Designing a minibinder against an Asp23/Gls24 family protein

A phenylalanine on an exposed strand marks this site on the target, an Asp23/Gls24 family envelope stress response protein from Agrococcus. All structures and binding effects described here come from computed models of the complex, not from measurements.

Target sequence: MTEGQQRVECGGRTSISARSLHAIATRLASEAARTRDSDVSLNLSDDNGLLRAAVRLPLAVAPLGQPVMERAHGIRTAITEGMQRFADRAVSAVDVRFEGVNLPQERRVR

Starting binder, 74 residues: MEEEERVYIKKEFSMEEFKKHQKKIEEFIDKYIEFIIKNGLAGTSNLEIEITPEFVKIEIDISLKDFRKFLKLL

Structure prediction before any mutation:
């Protein structure tokens, strides 16, 4: 049995599409991680009416001198605050997965 | 003379366990990353770190030879 229809109706109210939410969250993550949007793989899911974001990105885009836990916190904070500010959506959790150690191609200090 | 054994480490800490040992775990990760970068091992090793509200998971894949070099630096 297939229900193949939209579950969200936007009848005369302002709402933000799942595609737009994904784009906003991806931009927030990439800016916090100082990497390209294309380096970020992001999934948004529903957690009892709140958003849960799962973010995957390369470890090597994170510069030496900042612990990965601080980088993960920065990404989490950026997504949580930015989704509230720009999309009026509360975030319950952000999962950050750093994958692989690649050579960085950027200046360390900004 | 096949000396190319691999070390695979997978450790998961509940967030409660992680917080108890956070400084030591972060120091290990930082030293490991520094070792990988300084020795040009990014193409022959792997590190994954997953951080969620519930747990921290760390996965390492590296040759035994390189891992022994790392341990001498601790």
């Amino acid at each position: 049995m297939t229900e193949g229809q939209q579950r969200v109706e936007c009848g005369g109210r302002t709402s933000i599409s799942a595609r737009s939410l994904h784009a906003i969250a991806t931009r927030l993550a990439s800016e916090a991680a100082r990497t390209r949007d294309s380096d970020v793989s992001l999934n948004l899911s529903d957690d009892n009416g709140l958003l849960r974001a799962a973010v995957r990105l390369p470890l090597a885009v994170a510069p030496l001198g900042q612990p990965v836990m601080e980088r993960a916190h920065g990404i989490r904070t950026a997504i949580t605050e930015g989704m509230q500010r720009f999309a009026d959506r509360a975030v319950s959790a952000v999962d950050v997965r750093f994958e692989g150690v690649n050579l960085p191609q950027e200046r360390r200090v900004r | 003379m096949e000396e190319e054994e691999r070390v695979y480490i997978k450790k998961e800490f509940s967030m409660e366990e992680f917080k108890k040992h956070q400084k030591k775990i972060e120091e290990f990760i930082d030293k490991y990353i520094e070792f990988i970068i300084k020795n040009g091992l990014a193409g022959t090793s792997n590190l994954e770190i997953e951080i969620t509200p519930e747990f921290v998971k760390i996965e390492i894949d590296i040759s035994l030879k390189d891992f022994r070099k790392f341990l001498k630096l601790l």

That phenylalanine is target F98. The binder's second strand runs alongside it, making backbone hydrogen bonds to target V96, F98 and G100, while the binder's first helix lies against target L59, V68, M69 and V101. Each step makes one or two replacements in the best design so far.

1. What do E50R and E54M do, when E50 on the binder's second strand touches target R97 and E54, in a loop, has no steady partner? The variant is predicted to bind much more weakly and is dropped. R50 still meets target R97, placing two positive charges together, while M54 finds no lasting contact. Repulsion is a likely cause, though neither replacement is tested alone.

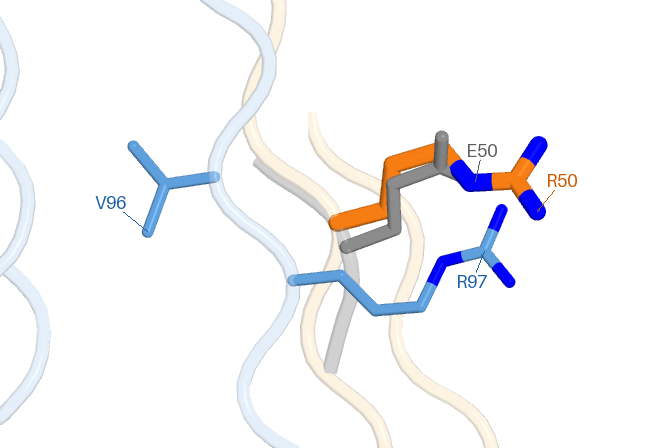
E50R beside target V96 and R97, with the old side chain in gray, the new one in orange and target residues in blue. Each close-up shows one of several predicted models, with close polar atoms joined by dashes; the description keeps to bonds found in a majority of the models.

2. Binder I49 rests against target V68 and F98 and pairs with the backbone of F98, so how does I49Q fare? Predicted binding is far weaker, and I49 stays. The models give no reliable placement for this binder, so its contacts cannot be read. A polar amide probably suits these hydrophobic surroundings poorly.

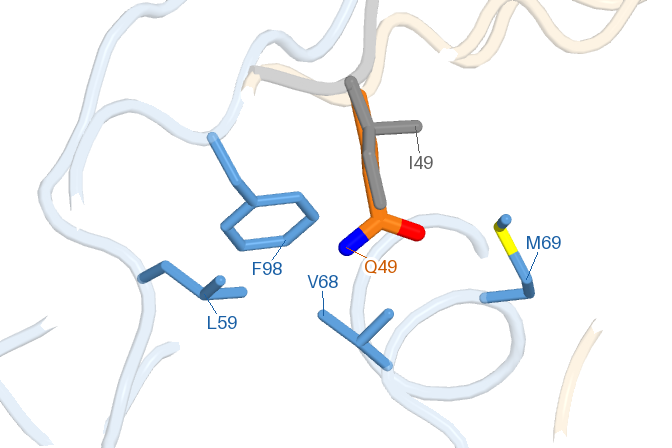
I49Q with target L59, V68, M69 and F98.

3. What follows from E26H and L47M, where helix residue E26 touches target M69 and strand residue L47 touches target L59 and V101? This design is predicted to bind more weakly and is set aside. H26 lies against target P67 instead. M47 keeps target L59 and the backbone bond to G100 but loses V101. Either change in packing could be responsible.

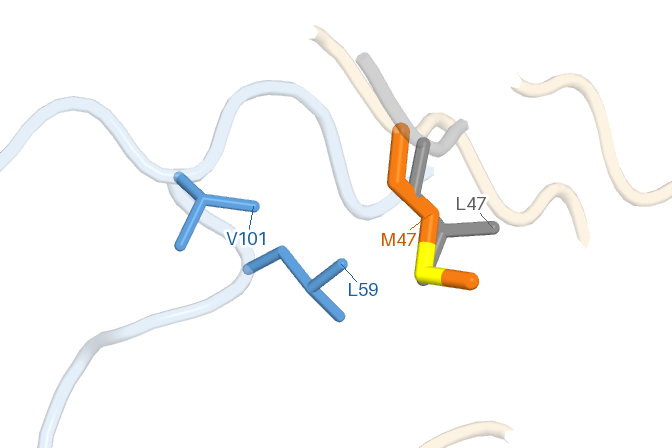
L47M with target L59 and V101.

4. How does I37F affect the first helix, where I37 touches target L64? Predicted binding is about the same, so the starting design stands. F37 reaches target A60 and L103, while binder I36 and L47 lose touch with target V101. The gains and losses may cancel.

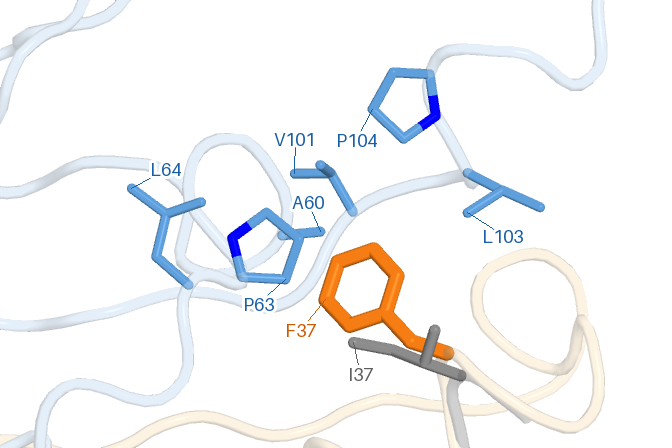
I37F among target A60, L64, V101 and L103.

5. What happens with I37V and E50L, which replace the residues touching target L64 and R97, respectively? The binder is predicted to bind more tightly, and both replacements are carried forward. V37 meets target V61 and L103, and L50 lies along target R97, although binder I36 and L47 again lose target V101. Valine may fit the target's loops better, and leucine may suit the hydrocarbon stem of the arginine, but their shares cannot be separated.

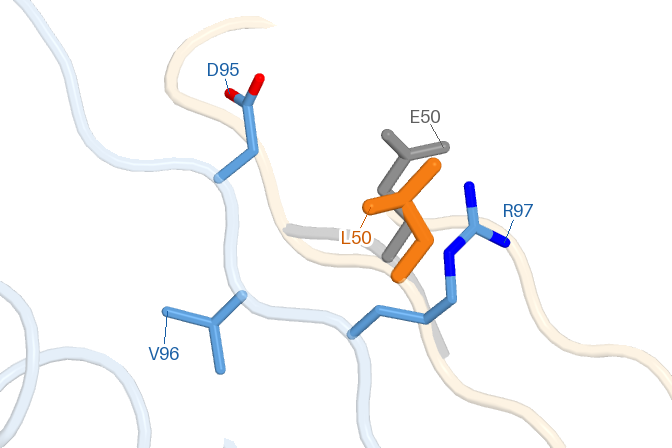
E50L opposite target D95, V96 and R97.

6. With I49 against target V68 and F98, and E54 now in a salt bridge with target R52, what do I49E and E54P bring? The pair is predicted to bind much more weakly and is discarded. No dependable arrangement of the complex emerges. Burying a charge at position 49 is probably costly, in line with step 2, though proline also removes the charge needed for the salt bridge and may strain the loop.

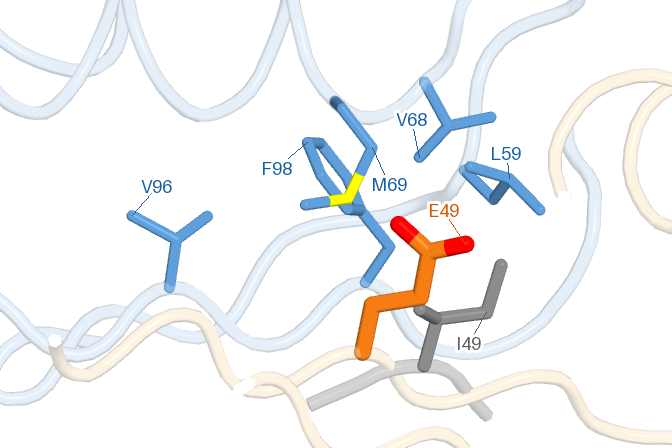
I49E with target L59, V68, M69, V96 and F98.

7. On the second strand, N46 has no regular contact and T52 touches target D95, so where do N46T and T52L lead? Modelled binding is far weaker, and neither is kept. T46 remains unengaged, L52 still touches target D95, and binder I36 regains target V101. These contacts do not explain the drop, although leucine may be a poor neighbor for a charged aspartate.

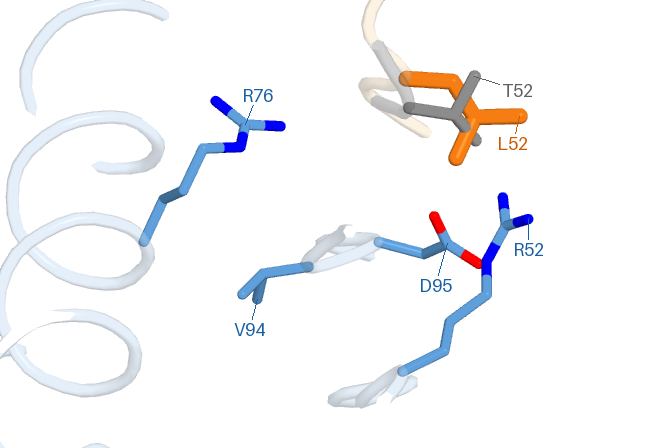
T52L near target R52, R76, V94 and D95.

8. Binder E26 now touches target P67 and V68 and bonds to the backbone of M69, while binder E48 forms a salt bridge with target R97 close to the like-charged E99. What is the effect of E26D and E48Q? Predicted binding hardly moves, and the pair is not adopted. D26 touches target P67 and M69 without the backbone bond, Q48 hydrogen-bonds to target R97 and touches E99, and binder E34 picks up target L64. Reduced repulsion may offset the lost bond.

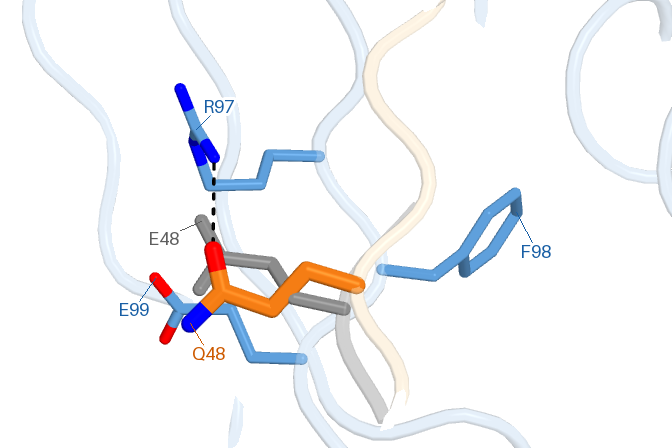
E48Q opposite target R97, F98 and E99.

9. How do E26V and I33L play out, given E26's hydrogen bond to target M69 and I33's contact with target L59? The design is expected to bind more weakly, so both are left behind. V26 touches only target P67, and L33 stays on target L59. Binder A42 gains target V101, but binder M15 and I51 lose target M69 and V68, respectively. Valine's side chain cannot accept a hydrogen bond, which may contribute.

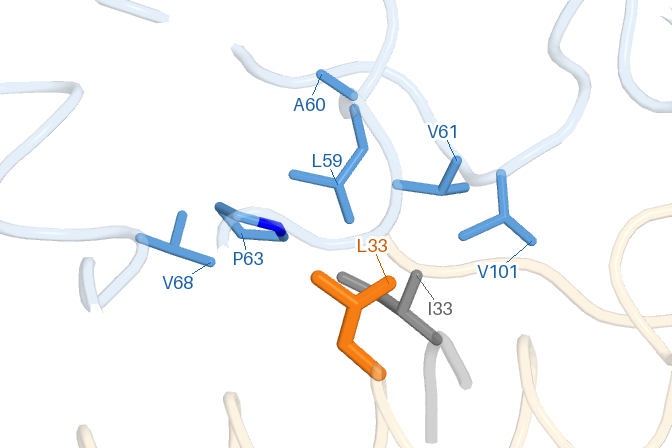
I33L among target L59, V61, V68 and V101.

10. What does E48V do alone, replacing the glutamate that pairs with target R97 and sits near target E99? It is predicted to bind more tightly and joins the best design so far. V48 lies against both target side chains, and binder I36 and L47 recover target V101. Valine favors strands and removes a clash of negative charges, which together may outweigh the salt bridge.

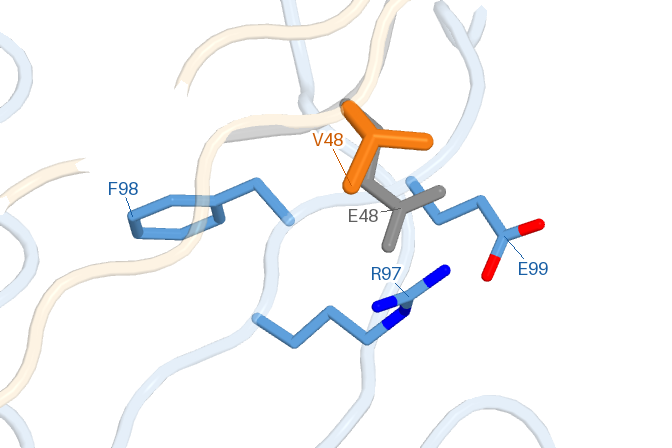
E48V opposite target R97, F98 and E99.

11. L50 lies along target R97, so what if L50E restores the original residue? The prediction is essentially unchanged, and L50 remains. E50 keeps the contact and adds a salt bridge to target R97, while binder I51 loses target F98. With V48 present, either side chain seems to serve, a reason for caution in crediting leucine for step 5.

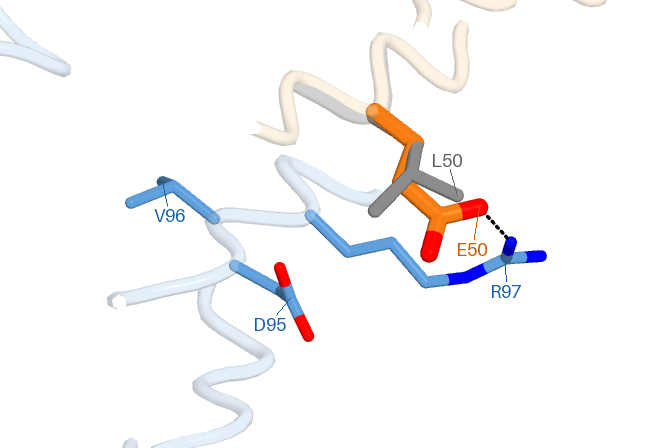
L50E opposite target D95, V96 and R97.

12. In the first helix, I33 touches target L59 and V101 while E34 has no steady partner; what comes of I33A and E34H? Tighter binding is predicted, and both are carried forward. A33 retains target V101 and H34 reaches target V61. Target V68 gains a contact with binder I29 and a hydrogen bond from its backbone to binder E26. The smaller alanine may let the helix settle closer, though the histidine could matter as much.

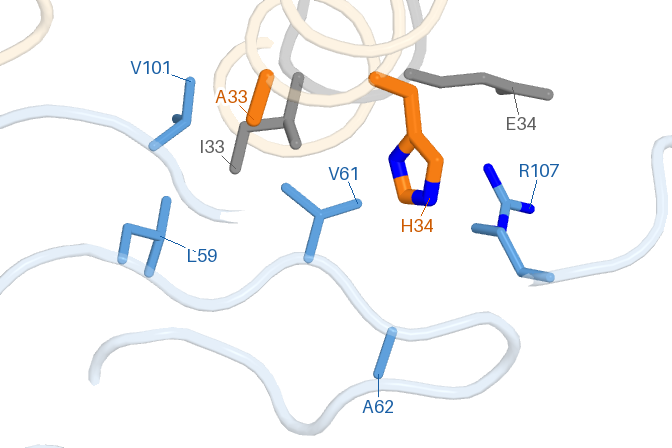
I33A and E34H with target L59, V61, A62 and V101.

13. What about E12K and I49V, where first-strand E12 makes no lasting contact and I49 sits against target F98? The variant is predicted to bind about as tightly and is not taken up. K12 stays free, V49 keeps both the packing and the backbone bond with target F98, and binder E26 adds contacts with target V68 and M69. A smaller branched hydrophobic residue appears adequate here.

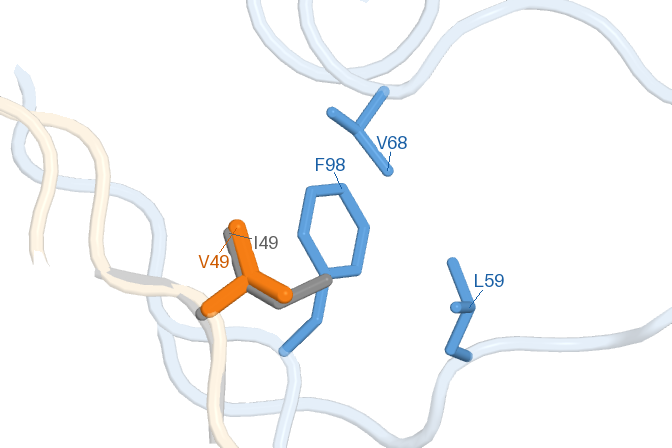
I49V with target L59, V68 and F98.

14. Helix residue I36 touches target V101, and strand residue N46 only grazes target E99 and G100, so how do I36L and N46R compare? Modelled binding stays level, and the best design so far is retained. L36 keeps target V101, while R46 forms a salt bridge with target E99 but also approaches R97. Binder E26 trades its bond to target V68 for simple contact. Attraction and repulsion at position 46 may balance.

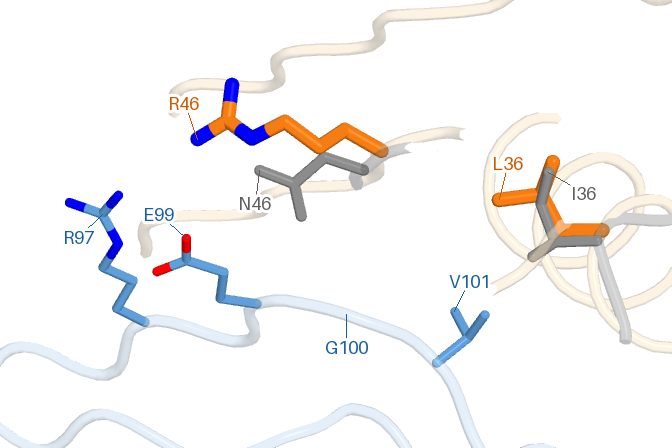
N46R and I36L with target R97, E99, G100 and V101.

15. What results when K19F, at a helix position with no steady contact, accompanies I49V, at the position facing target F98? There is no clear change in predicted binding, and neither is kept. F19 finds no partner, V49 preserves the interactions with target F98, and binder E54 comes near the like-charged target D95. As in step 13, valine seems tolerated.

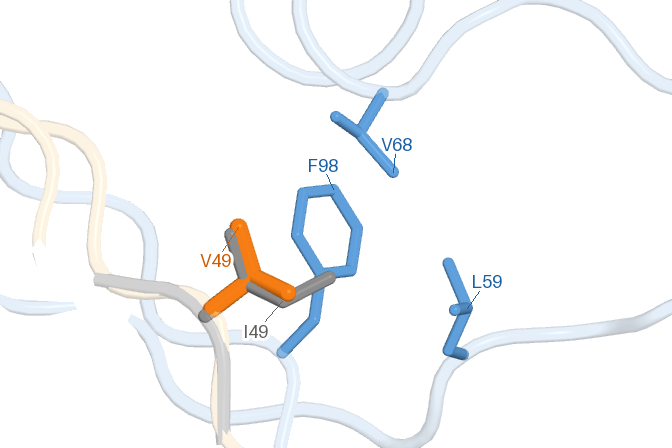
I49V beside target L59, V68 and F98.

16. Binder E26 touches target P67 and bonds to the backbone of V68 and M69, and binder L47 rests on target V101. What do E26F and L47T do? The result is predicted to bind far more weakly and is dropped. F26 touches target M69 without either hydrogen bond. T47 keeps its backbone bond to target G100 but loses V101, and binder I51 loses target V68. Lost polar anchoring and lost hydrophobic cover are both plausible causes.

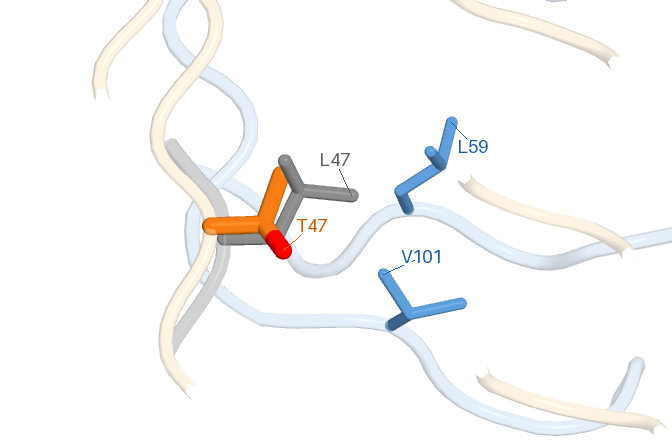
L47T with target L59 and V101.

17. How does the second strand respond to L47Y and I49F, where L47 meets target G100 and V101 and I49 meets target F98? Much weaker binding is predicted, so the earlier residues stay. Both rings reach target L59, and F49 holds on to target F98. Y47 touches target E99 and G100 but lacks the backbone bond. Binder E26 loses both hydrogen bonds and binder M15 leaves target M69, although binder D30 now bonds to target V68. The added bulk probably shifts the binder out of position.

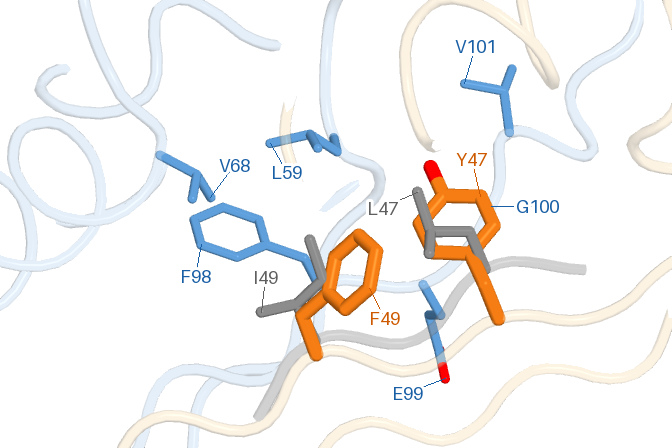
L47Y and I49F among target L59, V68, F98, G100 and V101.

18. Neither E12 on the first strand nor K69 on the binder's second helix steadily touches the target, so what do E12K and K69E change? Predicted binding is much the same, and the pair is not adopted. The new residues also make no lasting contact, which probably explains why reversing their charges matters little.

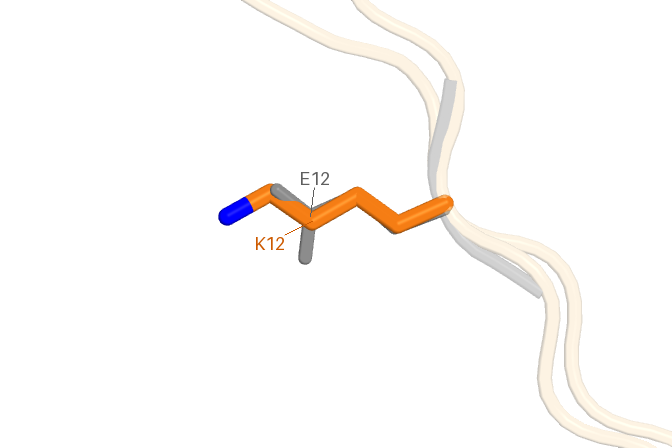
E12K, with no target residue near enough to be drawn.

The best design overall is the one from step 12, carrying I33A, E34H, V37 in place of I37, E48V and E50L. It is predicted to bind much more tightly than the starting binder, and its interface is modelled with confidence.

Final sequence: MEEEERVYIKKEFSMEEFKKHQKKIEEFIDKYAHFIVKNGLAGTSNLVILITPEFVKIEIDISLKDFRKFLKLL

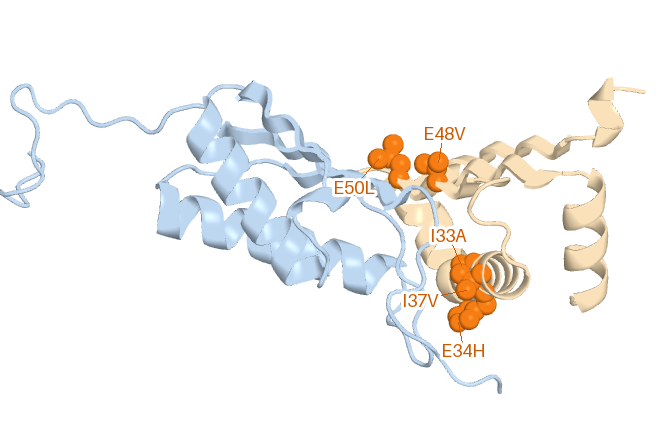
The final complex, with the target in pale blue, the binder in pale orange and the side chains that differ from the start as orange spheres.

The predictions favor a binder that pairs a strand with the target's, joining binder positions 47, 49 and 51 to the backbone of target G100, F98 and V96. Medium-sized aliphatic side chains suit these positions: leucine at 47 against target V101, isoleucine or valine at 49 against target F98, and isoleucine, never varied, at 51. On the strand's other face, valine is favored over glutamate at 48, the only gain traced to a single replacement. Position 50 accepts leucine or glutamate beside target R97, and threonine remains at 52 beside target D95.

Along the first helix, the models favor glutamate at 26, within reach of the backbone of target V68 and M69. They also favor a small residue at 33 together with histidine at 34, and hydrophobic residues at 36 and 37, the group facing target V61, V101 and L103.

The clearest thing to avoid is a polar residue at binder position 49. Evidence from paired replacements also argues against a charge there, arginine at 50, leucine at 52, methionine or threonine at 47, aromatic rings at both 47 and 49, and histidine or hydrophobic side chains at 26.